Side-chain variants of a minibinder against a Rhodococcus tetratricopeptide repeat protein

The binder covers a largely helical surface of the tetratrico peptide repeat group 5 domain-containing protein from Rhodococcus, where alanines, leucines and aromatic residues lie among charged patches. The binder has 86 residues and three helices. None of the binders described here has been made or assayed, and both their structures and their effects on binding are predictions.

Target sequence: MQSWDDRIAEFWRDADDTDPARMRAQIDQLLSPAECSDARGLFERASLEDFLGDESAAVPLYEASLSQGLDLDRENRARIQLASSLRNLGRQDDALQMLAEFEFSTEYLPARDAFVALALWDKGDGAQALRNALQAADPALGRYRRAIEAYAAELFDDRQP

Starting binder sequence: GDDDGDDEERRERRKERLKKRLRALIAGLKAGVRAAEDPEAFSLYIIYYWLARRALRRVKKAKTDAEVNAALFAFIVLFLFHAALR

Modelled complex:
């Protein structure tokens, strides 16, 4: 028998948002009635609504999941995903607070910083957020520096010779 | 002069380039979702995939330079942090 985590990962690997009804039926078969209401199940249900583009439905499910208490790895993911949904709903300050108030594990810091940059852009601070992200870029990303600089130049309506 | 036509042409060229870039990024992110073995990587591929698809829809509907710039910024952020995944 596969573990619960393995079954969930397999569901996401096969995810296809062109048929939302099928995906909802699949997750209903995956989660027992008890699991639909526990923290892990609420997190996966929130993630599905988020994936399908229904952030209004996703937010209360993320919040219920976090309120019940998640393992550390899922809490990192839930907070990032909730912040993304809040941003998409126009709640940029709520998203930034969510990303700032929690001490994220190291492996999630790049995603946290990505969503901070996106929320700052929405608030009019995008050029500064981009400069900060480029200055903090991992040296291992150096081979992409030229491409990133060219893309960034397009942001400033570069009509120079 | 009247540069309005030239500005629209430049905006449409920018939109077409950005659509191509986003489609390539979306394909890579979808492949990452299918291939990811690590739960943290898997979650990040899904999130970046969602954002890239939303950016593509926004650039298709964009009528101003500001709207194109917002989608381009999202692409730059997603491109940078996708490369950091592996």
């Amino acid at each position: 028998m596969q573990s619960w985590d393995d079954r969930i990962a397999e569901f996401w690997r096969d995810a296809d948002d062109t048929d939302p009804a099928r995906m909802r039926a699949q997750i209903d078969q995956l989660l027992s009635p008890a699991e639909c209401s526990d923290a892990r199940g609420l997190f996966e249900r929130a993630s599905l609504e988020d994936f399908l583009g229904d952030e209004s439905a996703a937010v209360p499910l993320y919040e219920a999941s976090l309120s019940q208490g998640l393992d550390l790895d899922r809490e990192n993911r839930a907070r990032i995903q909730l912040a993304s949904s809040l941003r998409n709903l126009g709640r940029q300050d709520d998203a930034l607070q969510m990303l700032a108030e929690f001490e994220f594990s190291t492996e999630y810091l790049p995603a946290r910083d990505a969503f901070v940059a996106l929320a700052l852009w929405d608030k009019g601070d995008g050029a500064q957020a981009l400069r900060n992200a480029l200055q903090a870029a991992d040296p291992a990303l150096g081979r992409y520096r030229r491409a990133i600089e060219a893309y960034a130049a397009e942001l400033f309506d570069d009509r120079q010779p | 002069g009247d540069d309005d036509g030239d500005d629209e042409e430049r905006r449409e060229r920018r939109k077409e380039r950005l659509k191509k870039r986003l489609r390539a990024l979306i394909a890579g992110l979808k492949a990452g979702v299918r291939a990811a073995e690590d739960p943290e990587a898997f979650s990040l591929y899904i999130i970046y995939y969602w954002l890239a698809r939303r950016a593509l829809r926004r650039v298709k509907k964009a009528k101003t330079d500001a709207e194109v710039n917002a989608a381009l910024f999202a692409f730059i952020v997603l491109f940078l942090f996708h490369a950091a995944l592996r």

Each design is built on the current lead, initially the starting sequence, and compared with it. All mutations are in the binder.

The first design carries L51W in helix 2, where the leucine rests against target Phe115. It ranks about the same, so leucine stays. Tryptophan also reaches target Ala114 and Leu118, but the wider contact brings no evident benefit.

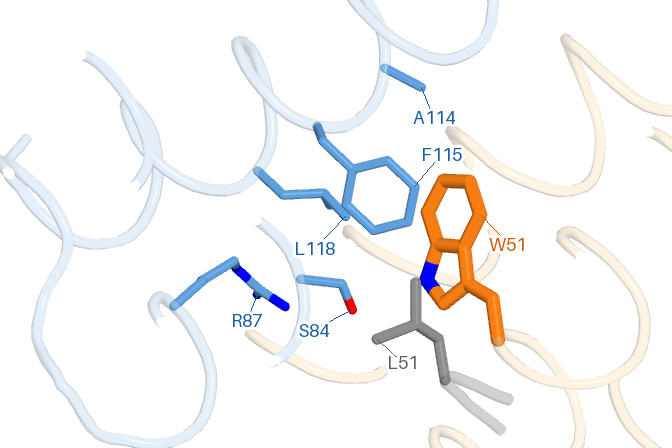
L51W is shown near target Ala114, Phe115 and Leu118, with the old side chain gray, the new one orange and target residues blue. In every panel, a dashed line is a polar contact in that particular model; a bond that most other predictions lack is treated as absent in the text.

L44W in helix 2 is paired with L72Y in helix 3. The first leucine touches target Ala111, the second Glu154 and Leu155. The pair ranks worse and is dropped. Neither new ring can be placed reliably, so contacts cannot explain the result.

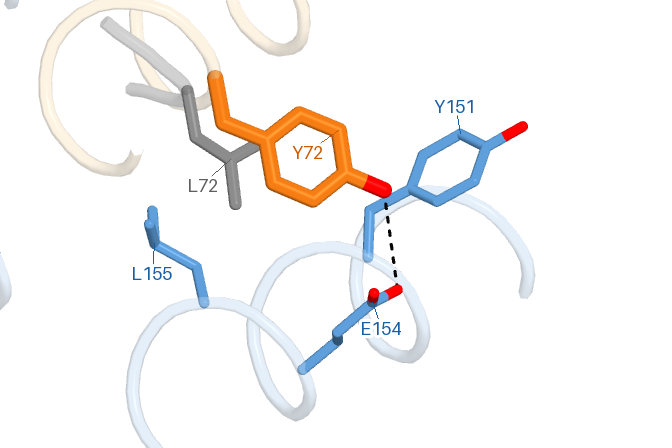
L72Y is shown with target Tyr151, Glu154 and Leu155.

R54K changes a helix 2 arginine that forms salt bridges with target Asp50 and Glu55, while F81M changes a helix 3 ring lying on target Pro110 and Ala114. Together they are predicted to boost binding, and this design becomes the current lead. Lysine keeps both salt bridges, and methionine extends the packing to target Ala136 and Ala137. A flexible chain may fit these small residues better than a rigid ring, although neither mutation can be credited alone.

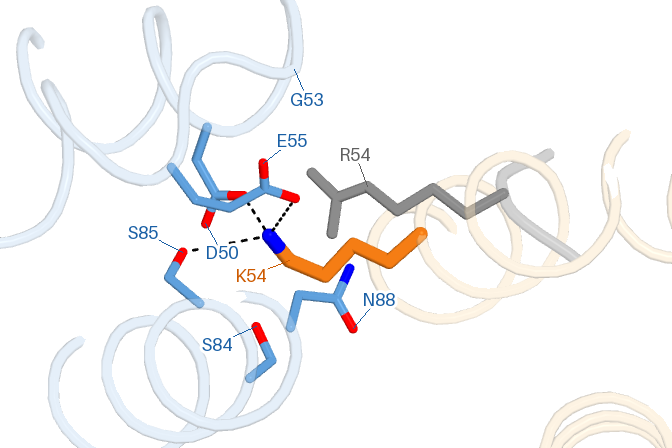
R54K is shown with target Asp50, Glu55, Ser84 and Asn88.

Next come R58S and F73M. In helix 2, binder Arg58 pairs with target Asp122 and hydrogen-bonds to Asn88, close to the like-charged Arg87. In helix 3, binder Phe73 sits among target Ala117, Leu118, Trp121, Ala129 and Ala133. The design ranks worse. Serine makes no lasting contact and methionine misses Ala117 and Ala133, so lost polar contacts or a less filled pocket could be responsible.

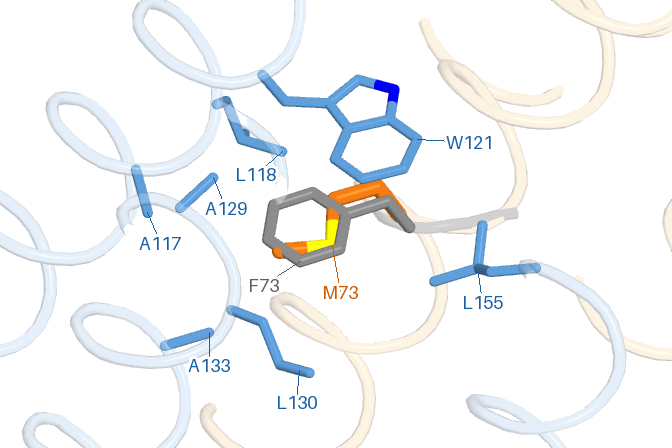
F73M is shown with target Ala117, Leu118, Trp121, Ala129 and Ala133.

F42R and Y48Q replace two helix 2 rings, the first against target Ala9 and Arg13, the second against Ala111. Predicted binding diminishes. Arginine gains a salt bridge to target Asp6 but leaves Arg13, and glutamine finds no stable partner. The new charge pair apparently does not repay the lost aromatic packing.

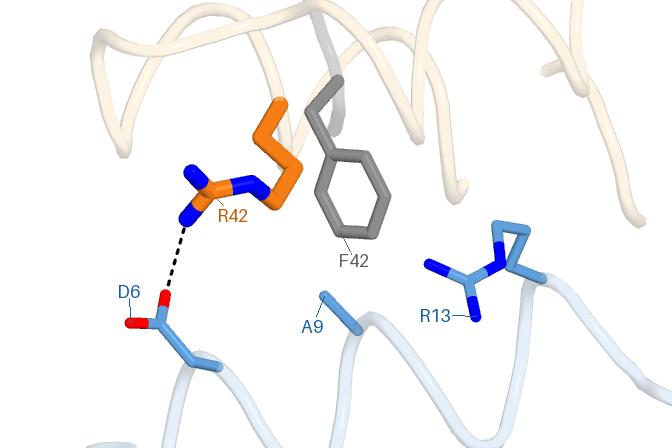
F42R is shown with target Asp6, Ala9 and Arg13.

In helix 3, A70D alters an alanine that grazes target Trp121 and Asp122, and V77L a valine packed against target Ala114 and Leu118. This combination ranks worse. Aspartate hydrogen-bonds to Trp121 but brings its negative charge near Asp122, while leucine adds target Ala133. Charge repulsion and crowding are both plausible causes.

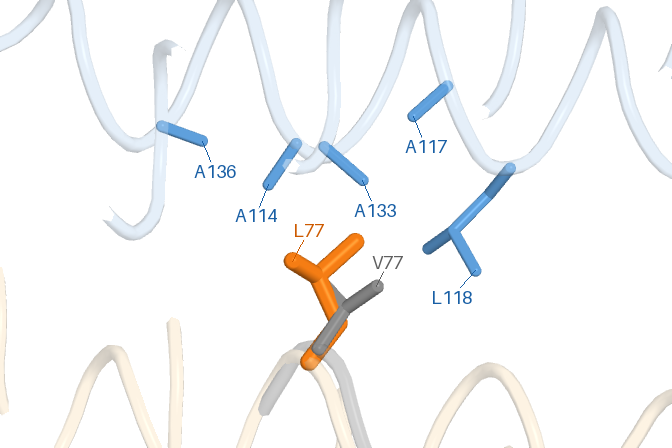
V77L is shown with target Ala114, Leu118 and Ala133.

R86W changes the binder's C-terminal residue, which only brushes target Tyr144. The ranking is essentially unchanged, and arginine is retained. Tryptophan forms no persistent contact, which probably explains its lack of effect.

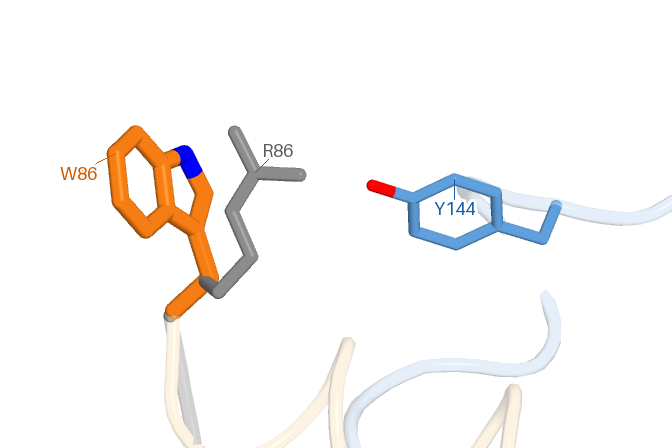
R86W is shown with target Tyr144.

V77R and L80I both lie in helix 3, where the valine meets target Ala114 and Leu118 and the leucine meets Ala137 and Ile148. The design ranks far worse. Arginine trades Leu118 for target Ala133, and isoleucine trades Ala137 for target Leu141. Placing a charge in this nonpolar patch is probably costly, though the isoleucine may contribute.

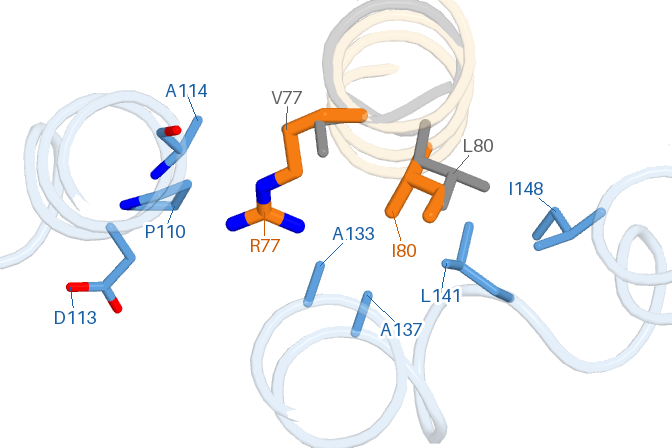
V77R and L80I are shown with target Ala114, Ala133, Ala137, Leu141 and Ile148.

K30Y changes a helix 1 lysine in marginal contact with target Ala15, and I47Y a helix 2 isoleucine set against target Arg77, Ile80 and Tyr108. They are predicted to diminish binding greatly. Binder Tyr30 only skims target Arg13, and binder Tyr47 exchanges the isoleucine's partners for target Gln81. The binder's backbone also loses hydrogen bonds to target Arg13, suggesting that added bulk shifts the end of helix 1.

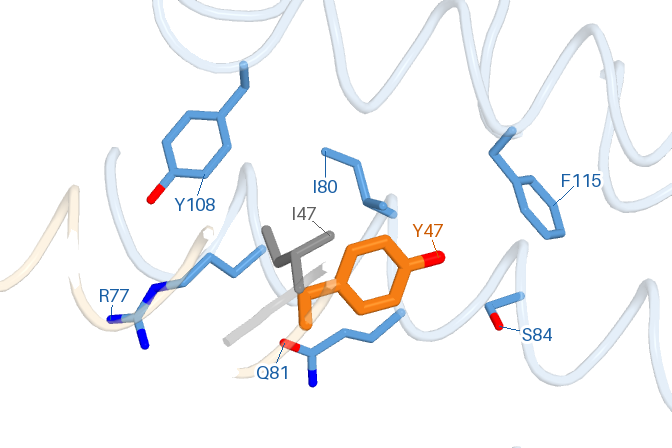
I47Y is shown with target Arg77, Ile80, Gln81 and Tyr108.

A35I, at a helix 1 alanine that scarcely reaches target Arg13, accompanies F73Y, at the ring seated between target Ala117, Trp121 and Ala133. The result ranks far worse. Isoleucine has no steady partner. Tyrosine hydrogen-bonds to the Ala117 backbone but moves from target Ala129 and Ala133 toward Leu130 and Leu155, so its hydroxyl may unseat the ring.

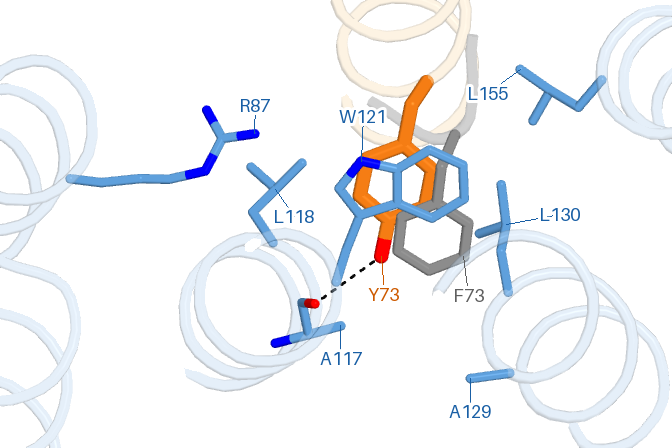
F73Y is shown with target Ala117, Leu118, Trp121, Leu130 and Leu155.

F73L and F75V replace that same pocket ring and a helix 3 neighbor lying on target Tyr151. The design ranks worse than the current lead. Leucine retains only target Leu118 and Trp121, and valine hardly reaches Tyr151. Reduced packing at either site could account for this.

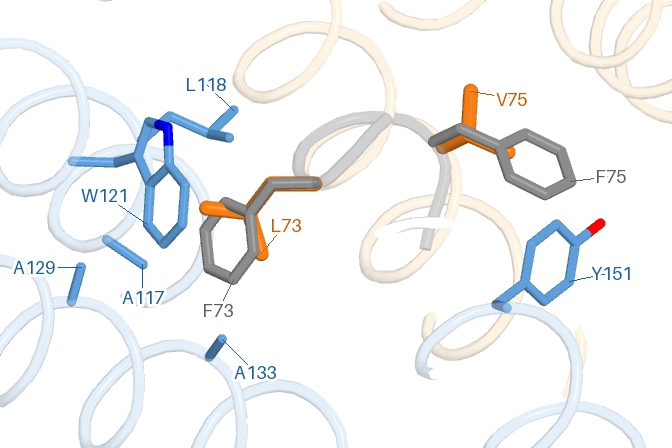
F73L and F75V are shown with target Leu118, Trp121, Ala133 and Tyr151.

V33I changes a helix 1 valine that touches target Arg13 and hydrogen-bonds to it through the backbone, while F73W enlarges the ring beside target Trp121 and Ala133. The pair is predicted to diminish binding. Isoleucine loses the hydrogen bond. Tryptophan gains one to the backbone of target Ala117 but gives up Ala133, perhaps because it is too large to sit as phenylalanine does.

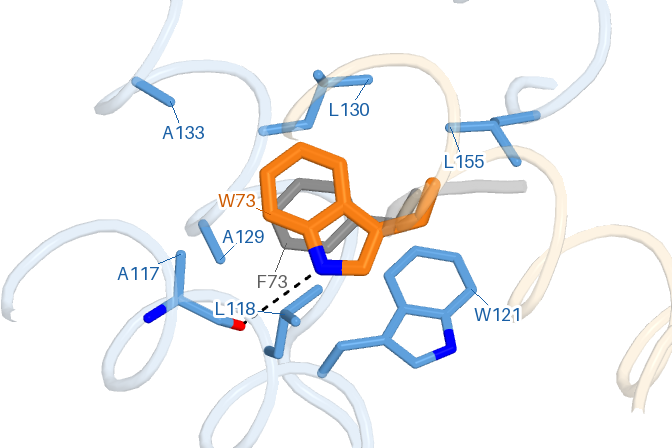
F73W is shown with target Ala117, Trp121, Ala129, Leu130 and Ala133.

F73I, made alone, puts a branched side chain where phenylalanine meets target Leu118, Trp121 and the nearby alanines. It ranks worse. Isoleucine picks up target Leu130 and Leu155 but loses Ala117, Ala129 and Ala133. Methionine, tyrosine, leucine and tryptophan also miss Ala133, which suggests that the shape of phenylalanine matters beyond its hydrophobicity.

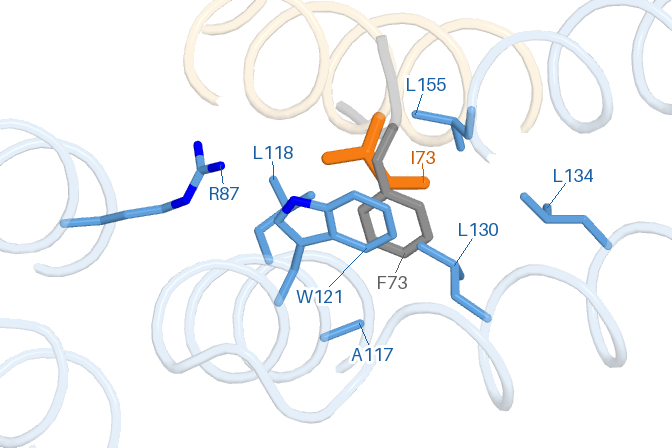
F73I is shown with target Ala117, Leu118, Trp121, Leu130 and Leu155.

F42W enlarges the helix 2 ring that lies on target Ala9 and Arg13. Predicted binding hardly changes, and the mutation is not kept. Tryptophan holds only Ala9, so this site seems to tolerate a different aromatic residue.

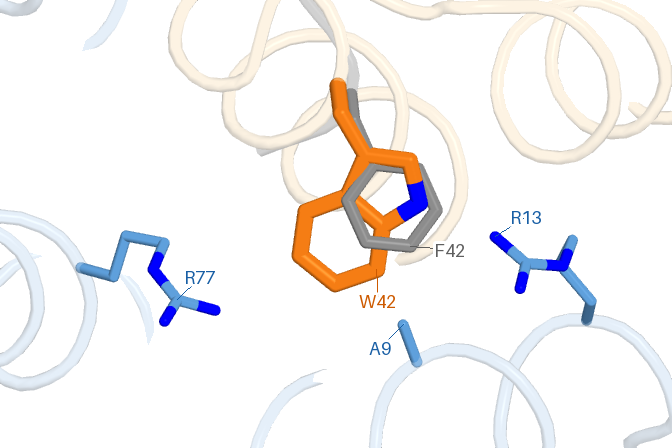
F42W is shown with target Ala9, Arg13 and Arg77.

E40I replaces a helix 2 glutamate that lies against target Glu107. The design ranks better and becomes the current lead. Isoleucine packs against both Glu107 and target Tyr108, probably relieving repulsion between the two acids while adding nonpolar contact.

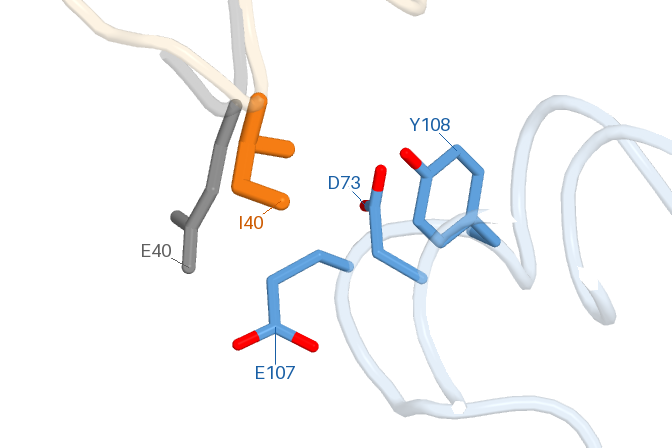
E40I is shown with target Asp73, Glu107 and Tyr108.

Y48L in helix 2 and I76V in helix 3 shorten residues that touch target Ala111 and Tyr151, respectively. Predicted binding diminishes sharply. Leucine makes no sustained contact, whereas valine still meets Tyr151. Since glutamine at binder position 48 also loses Ala111, the reach of tyrosine may matter, but neither design isolates it.

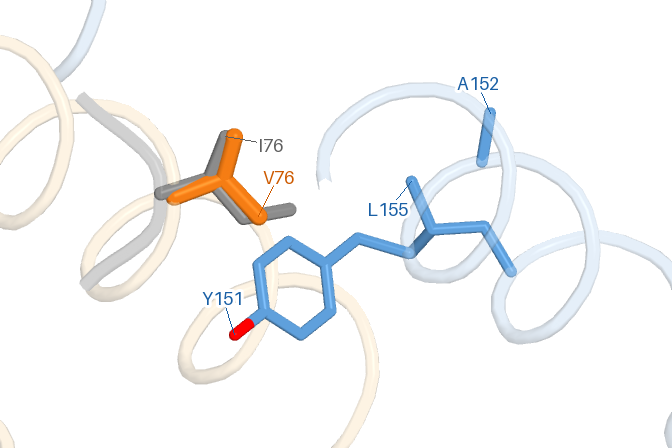
I76V is shown with target Tyr151, Ala152 and Leu155.

L51E and L72S replace the helix 2 leucine on target Phe115 and the helix 3 leucine on target Glu154 and Leu155. The pair is predicted to boost binding, and both mutations are kept. Glutamate forms a salt bridge with target Arg87 and a hydrogen bond with Ser84, while lying against Phe115 and Leu118. Serine hydrogen-bonds to the Leu155 backbone and touches target Phe156. Each seems to satisfy polar groups that leucine cannot, though their separate contributions are unknown.

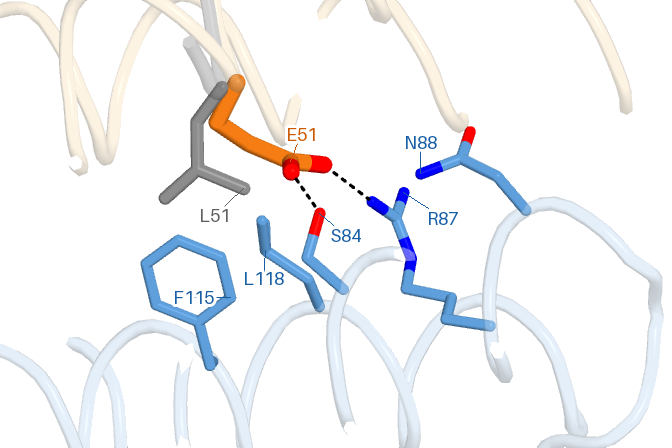
L51E is shown with target Ser84, Arg87, Phe115 and Leu118.

A36D changes a loop alanine whose backbone hydrogen-bonds to target Arg13. It ranks about level with the current lead and is not adopted. The same bond persists and no salt bridge appears, so the side chain probably adds little.

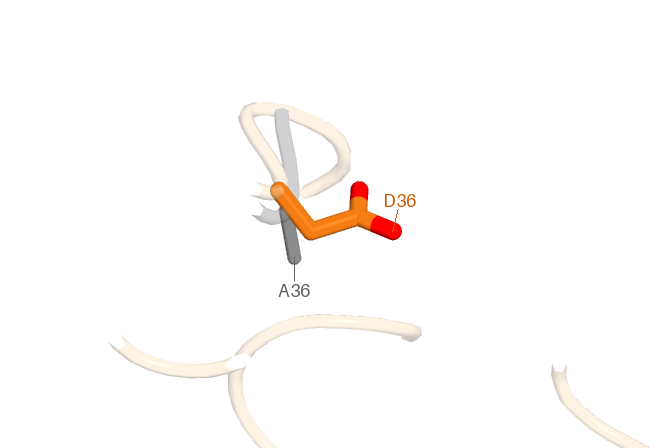
A36D is shown with no target residue close enough to draw.

The best design overall carries E40I, L51E, R54K, L72S and F81M. It ranks far better than the starting binder, and its interface is predicted with confidence.

Final binder sequence: GDDDGDDEERRERRKERLKKRLRALIAGLKAGVRAAEDPIAFSLYIIYYWEARKALRRVKKAKTDAEVNAASFAFIVLFLMHAALR

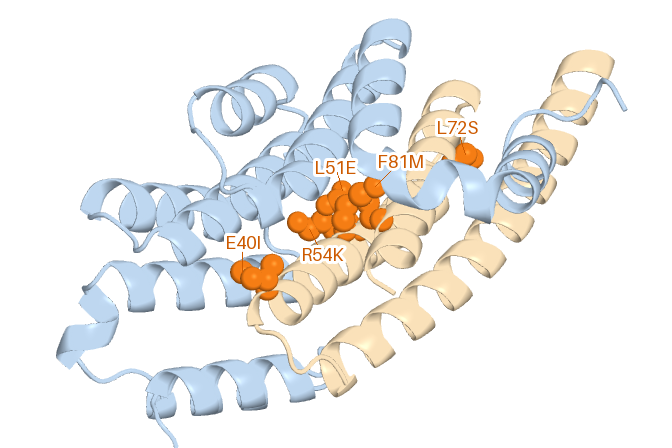
The final complex is shown with the target pale blue, the binder pale orange and side chains that differ from the start as orange spheres.

The predictions favor a closely fitted nonpolar face on binder helix 3: phenylalanine at 73 in the pocket beside target Trp121, valine at 77 and methionine at 81 over the target's alanines, and Phe75, Ile76, Phe79 and Leu80 along the target helix bearing Tyr151. On binder helix 2, they favor an uncharged isoleucine at 40 beside target Glu107 and an aromatic residue at 42, with Ile47, Tyr48 and Trp50 supplying further packing. Polar residues are favored where partners are available: glutamate at 51 for target Ser84 and Arg87, lysine at 54 for target Asp50, and serine at 72 for the backbone of target Leu155.

The predictions disfavor replacing binder Phe73 and placing acids beside target acids. Less certainly, because the evidence comes from paired mutations, they also disfavor charge or extra bulk at binder position 77, loss of the ring at 48, and a large ring at 47.